Biochemist: The target is a ParB/Sulfiredoxin domain-containing protein from Streptomyces: MFKYGDWLFDIDRAVHLLEERPRAVEQTPVANWAAAYRLSLLRPDYNGPSWYPIFGPDQSHFDAEHAMGTDLDQPVIIALLEFDSGPAHLLIDGVHRMYRAMSEGLPTLPAYVLTIAETDTIREH

The starting design is an 84-residue minibinder: PPSYPFTLEEIKELIKKFKEDDPEQFKLLSEAAYYLMELAEISDDEEEIEEAYELSNEIAKKNPYMRAIIPNVEQRLEKIKSQQ

What does the site look like?

Structural biologist: The binder's helix 2 lies against target Ala35, Ala36, Arg38 and Trp51. Helix 4 meets an aromatic patch formed by target Tyr4, Trp7 and Phe83, and the preceding loop touches target Pro29, Asn32 and Trp33. All structures and outcomes here come from computation rather than experiment. Each binder mutant is compared with the reference, the best design so far.

Biochemist: What does S30W do in helix 2?

Structural biologist: It is predicted to destabilize the complex greatly. Binder Ser30 sits against target Ala35, and with tryptophan no reliable pose emerges. There may be too little room for so large a ring.

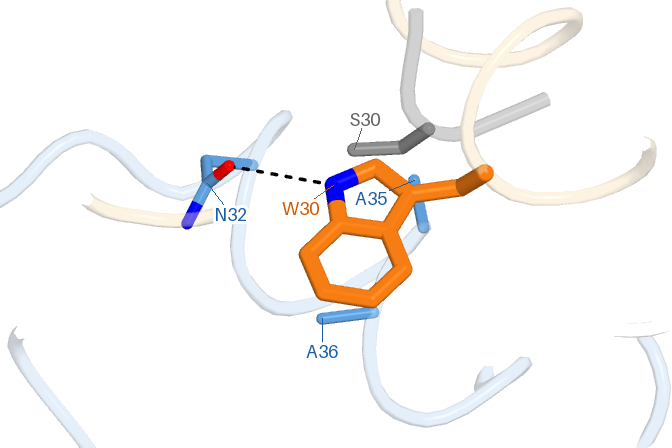
S30W near target Asn32, Ala35 and Ala36, with the old side chain gray, the new one orange and target residues blue. In every panel, a dashed line is a polar contact in that particular model; some don't hold up in repeat predictions, and the text doesn't count them.

Biochemist: And A68R, P71R and N72Q in helix 4?

Structural biologist: That mutant scores far below the reference. Binder Ala68 originally meets target Trp7 and Phe83, and binder Asn72 meets target Tyr4. The mutant cannot be placed confidently. Long, charged arginines may fit this patch poorly, but no substitution is isolated.

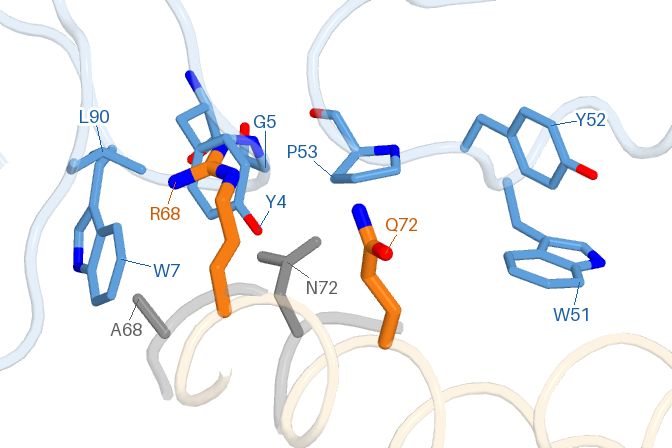
A68R and N72Q laid onto the earlier pose, near target Tyr4, Trp7 and Trp51.

Biochemist: What about P64Q, R67Y and A68L?

Structural biologist: Predicted affinity decreases sharply. In the reference, binder Pro64 makes a backbone hydrogen bond with target His89, while binder Arg67 bonds to target Ser85 and the Pro87 backbone. The mutant has no dependable pose, perhaps because of altered loop geometry, lost bonds or crowding.

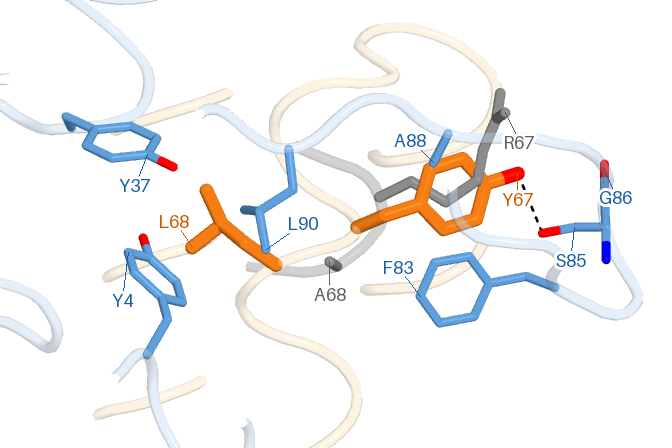
R67Y and A68L near target Tyr4, Phe83, Ser85 and Leu90.

Biochemist: How does P71Y fare?

Structural biologist: It is predicted to stabilize the complex and becomes the reference. Binder Pro71 only grazes target Phe83, whereas tyrosine rests against Phe83 and Ser85, plausibly adding useful aromatic packing. Elsewhere, binder Glu31 gains a salt bridge with target Arg38, although the backbone bond to target His89 is lost.

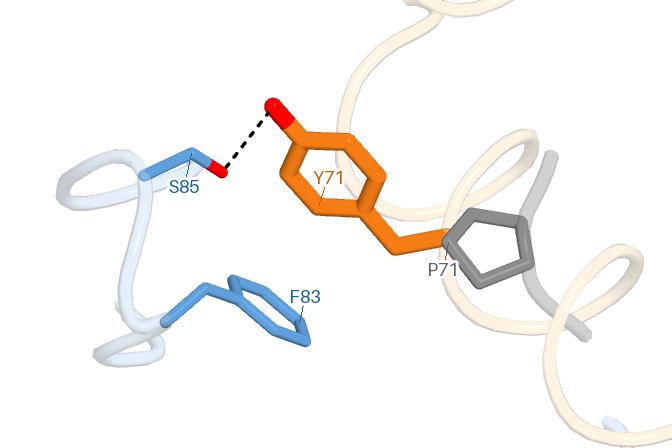
P71Y beside target Phe83 and Ser85.

Biochemist: What happens with S30F, E41V and N72F?

Structural biologist: The mutant scores far below the reference. Binder Val41 still touches target Trp51 but cannot keep the glutamate's hydrogen bond. Both phenylalanines find contacts, yet the pose shifts and binder Ile69 loses target Ala36 and Tyr37. The added bulk may displace existing packing.

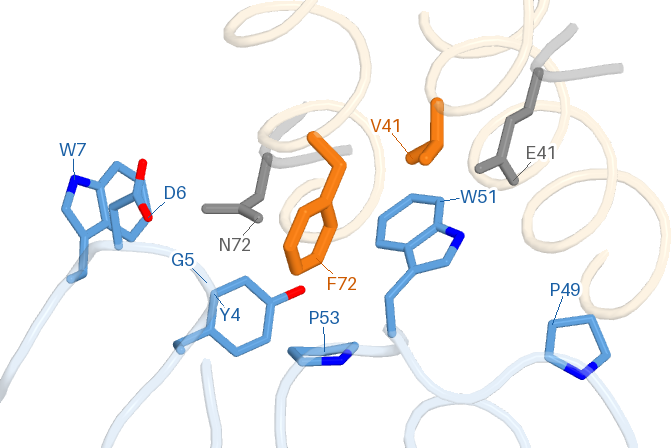
N72F and E41V near target Tyr4, Gly5, Trp51 and Pro53.

Biochemist: And P2Y, in the N-terminal loop?

Structural biologist: Predicted affinity is essentially unchanged, so the reference stays. Binder Pro2 brushes target Arg38, while tyrosine reaches target Gly48 and Pro49. Contacts from a potentially mobile terminus may be worth little.

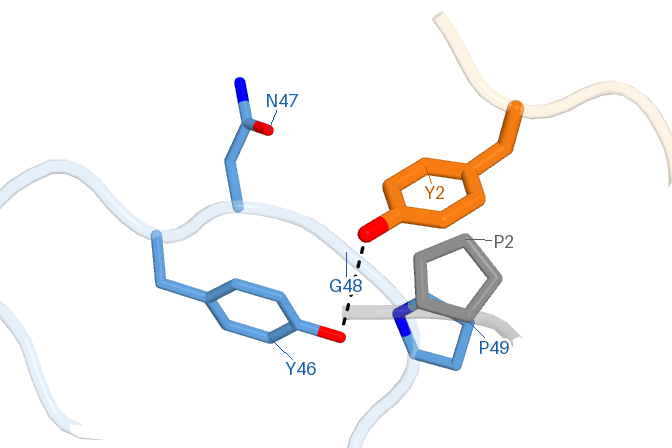
P2Y near target Gly48 and Pro49, with the old binder laid onto the new pose.

Biochemist: What do P1I, A68I and N72Q do together?

Structural biologist: They are predicted to destabilize the complex. Binder residue 68 extends its contacts from target Leu90 to Tyr4, Trp7, Leu81 and Phe83. However, binder Ile69 loses target Tyr4, binder residue 72 loses target Trp7, and the N-terminus loosens from target Leu41 and Tyr46. Those losses may outweigh the gains.

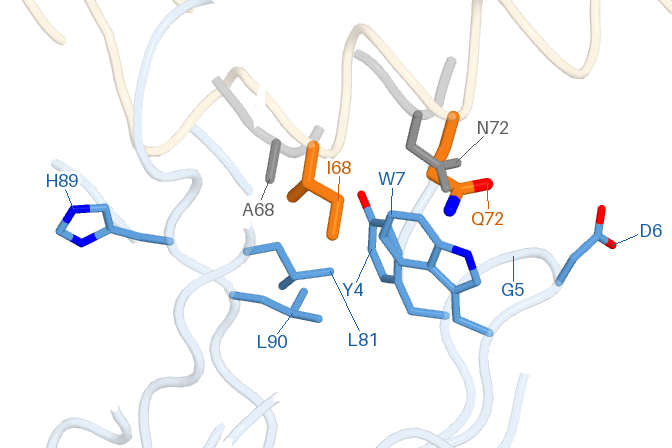
A68I and N72Q near target Tyr4, Trp7, Leu81 and Leu90.

Biochemist: What about N72A?

Structural biologist: It scores level with the reference and is not kept. Alanine retains the contact with target Trp7 but gives up Tyr4, suggesting that the asparagine's amide is dispensable.

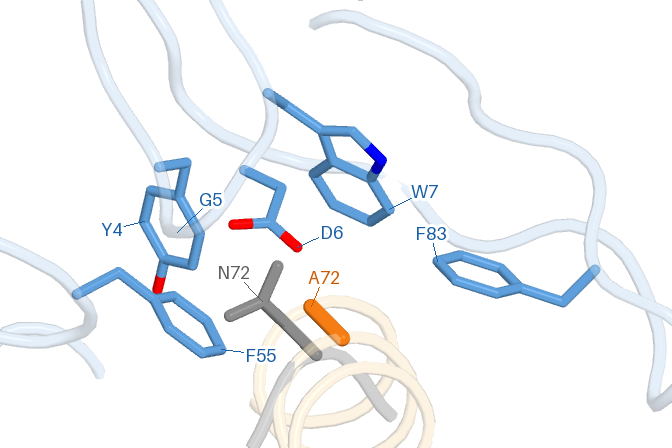
N72A near target Tyr4, Trp7 and Phe83.

Biochemist: And M37V in helix 2?

Structural biologist: Predicted affinity decreases steeply. Binder Met37 lies against target Trp51, whereas valine makes no lasting contact. The shorter, branched side chain probably cannot reach the indole ring, and it is also less suited to a helix.

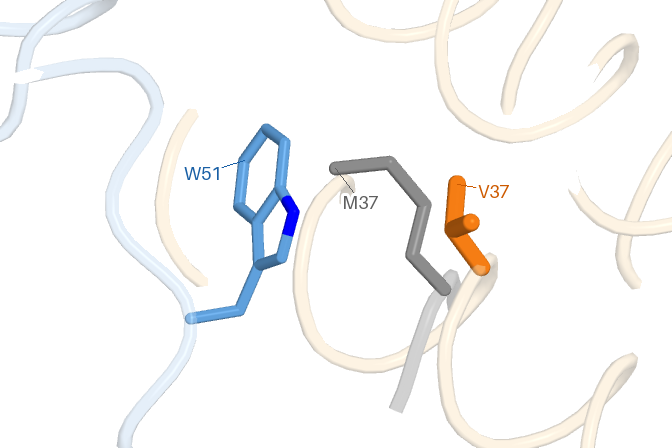
M37V beside target Trp51.

Biochemist: What does Q75E do in helix 4?

Structural biologist: It leaves predicted affinity about the same, and the reference stands. Binder Gln75 only skims target Trp7 and Phe83, and glutamate skims Trp7. The position seems too peripheral for the charge to matter.

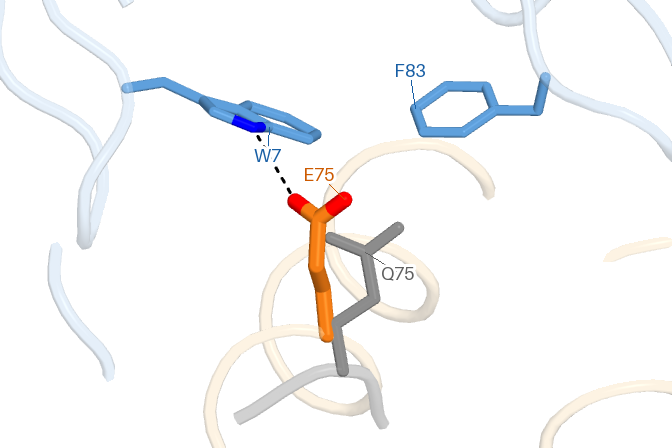
Q75E near target Trp7 and Phe83.

Biochemist: How about R67L, A68E and R76G?

Structural biologist: They are predicted to destabilize the complex severely. The pose changes, with binder residue 68 moving from target Leu90 to Tyr4, Trp51 and Pro53, and binder Leu67 now touching target Leu90. Glycine removes binder Arg76's contact with target Trp51 and may weaken the helix, though these effects cannot be separated.

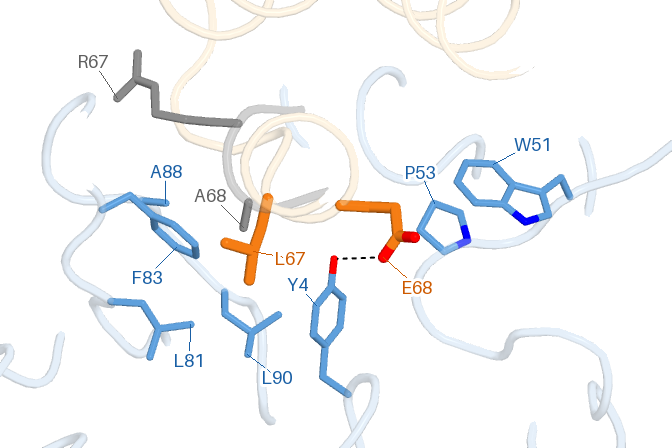
R67L and A68E near target Tyr4, Trp51 and Leu90, with the old binder laid onto the new pose.

Biochemist: And Y65F, N72A and E74V?

Structural biologist: Predicted affinity increases, and all three join P71Y in the reference. In the loop, binder Phe65 keeps the tyrosine's contacts with target Pro29, Asn32 and Trp33, so the hydroxyl appears unnecessary. Binder Ala72 touches target Trp7 and Phe83, binder Ala68 gains target Ala88, and position 74 makes no steady contact before or after. N72A alone is neutral, so the gain presumably involves the other substitutions or the combination.

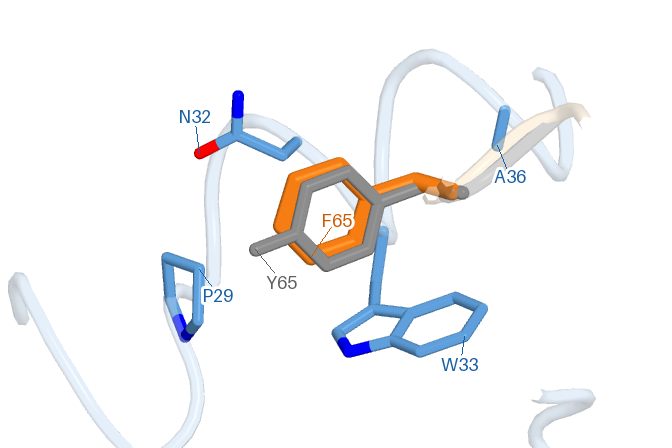
Y65F near target Pro29, Asn32 and Trp33.

Biochemist: What does V73L do in helix 4?

Structural biologist: It scores below the new reference. Neither side chain touches the target consistently, and binder Arg76 even gains a salt bridge with target Asp6. The contacts don't explain the decline.

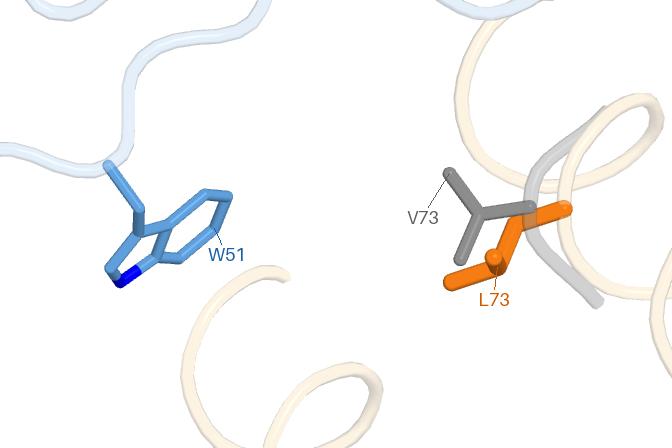
V73L near target Trp51.

Biochemist: What about P2Y, Q75E and R76V?

Structural biologist: Predicted affinity decreases greatly. Binder Glu75 hydrogen-bonds to target Trp7, and binder residue 76 trades a glancing contact with target Asp6 for packing against Gly5. But the binder shifts, its Ala68 losing target Ala88 and its Lys27 losing target Ala35. The new contacts may come at the expense of overall fit.

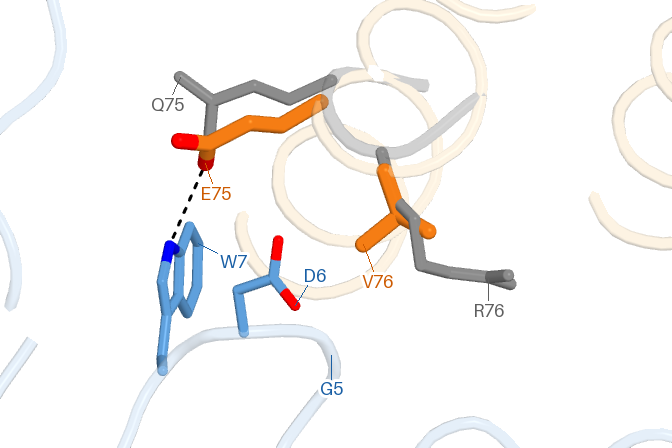
R76V and Q75E near target Gly5, Asp6 and Trp7, with the old binder laid onto the new pose.

Biochemist: And P2Y and R76V with K79R?

Structural biologist: This mutant scores below the reference. Binder Arg79, in helix 4, forms a salt bridge with target Asp6 that lysine lacked, binder Val76 meets target Gly5, and binder Tyr2 finds no stable partner. Valine's low helix propensity could contribute.

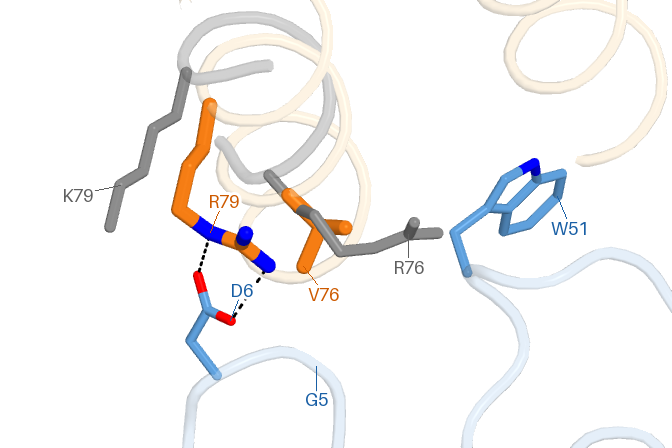
R76V and K79R near target Gly5, Asp6 and Trp51, with the old binder laid onto the new pose.

Biochemist: How does E41Q fare in helix 2?

Structural biologist: It is predicted to destabilize the complex. Binder Glu41 bonds to target Trp51 in the starting design but has no persistent contact in this reference, and neither does glutamine. Charge might matter, but the contacts leave the cause open.

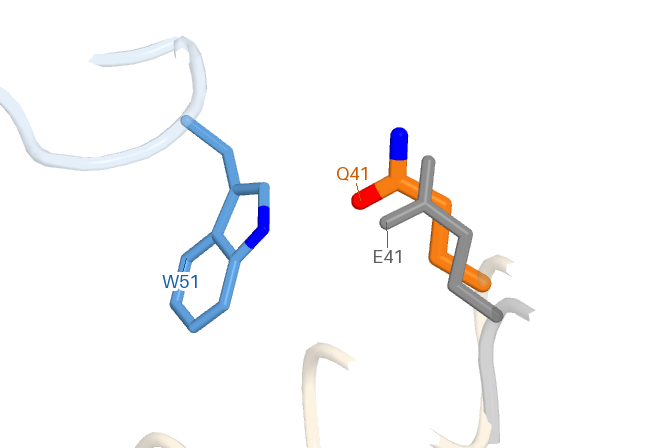
E41Q near target Trp51.

Biochemist: What about K79R alone?

Structural biologist: Predicted affinity hardly moves, so the reference stays. Arginine again reaches target Asp6, but a salt bridge may only repay the cost of shedding water. Since P2Y is also neutral on an earlier reference, R76V is the likeliest liability when the three are combined.

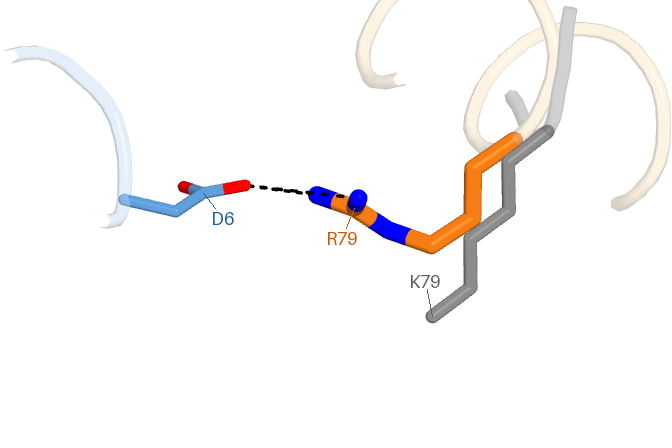
K79R beside target Asp6.

Biochemist: And A68Y, Y71H and A72I?

Structural biologist: That mutant scores far below the reference. The pose moves, and binder residue 68 exchanges target Ala88 and Leu90 for Tyr4 and Trp7. Binder His71 keeps target Phe83 but not Ser85, and binder Ile72 loses the alanine's contacts. Enlarging both alanines may keep the helix from seating closely.

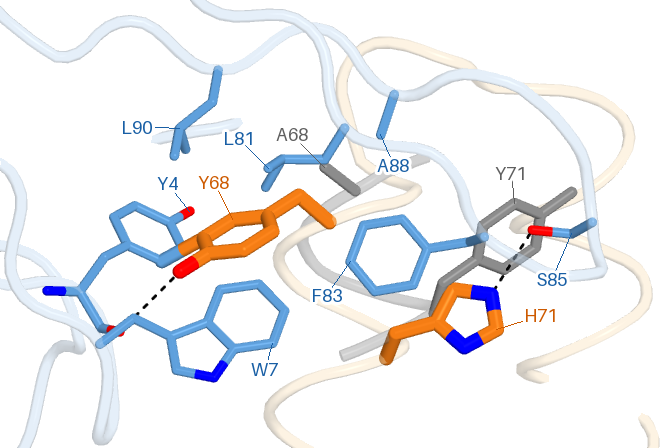
A68Y and Y71H near target Tyr4, Trp7, Phe83 and Ser85.

Biochemist: Which design is best overall?

Structural biologist: The one carrying Y65F, P71Y, N72A and E74V, which scores above the start and has a confidently predicted interface: PPSYPFTLEEIKELIKKFKEDDPEQFKLLSEAAYYLMELAEISDDEEEIEEAYELSNEIAKKNPFMRAIIYAVVQRLEKIKSQQ

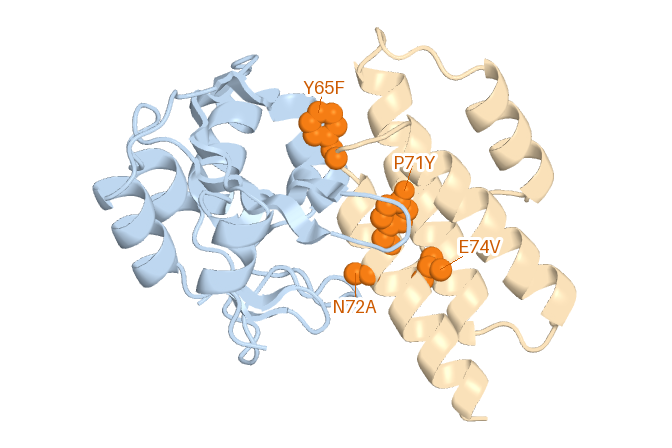
The final complex, with the target pale blue, the binder pale orange and side chains that differ from the start as orange spheres.

Biochemist: So what does this target want from a binder?

Structural biologist: The predictions favor tyrosine at binder position 71 against target Phe83 and Ser85, and a long, flexible methionine at 37 against target Trp51. The favored design also sets binder Phe65 against target Pro29 and Trp33, binder Ile69 against target Tyr4 and Tyr37, and binder Tyr34 against target Arg38, Trp51 and Tyr52. Binder Glu31 supplies the opposite charge to target Arg38.

Between these anchors, the predictions favor small binder residues: Ser30, Ala68 and Ala72. Every mutant enlarging position 30 or 68 scores lower, although 68 is never changed alone. They also favor keeping binder Glu41, Val73 and probably Arg76, for reasons the contacts leave unclear. Extra contacts from positions 2 and 79 bring no predicted gain, and the changes most clearly disfavored are shortening Met37 and adding bulk where the helices sit close to the target.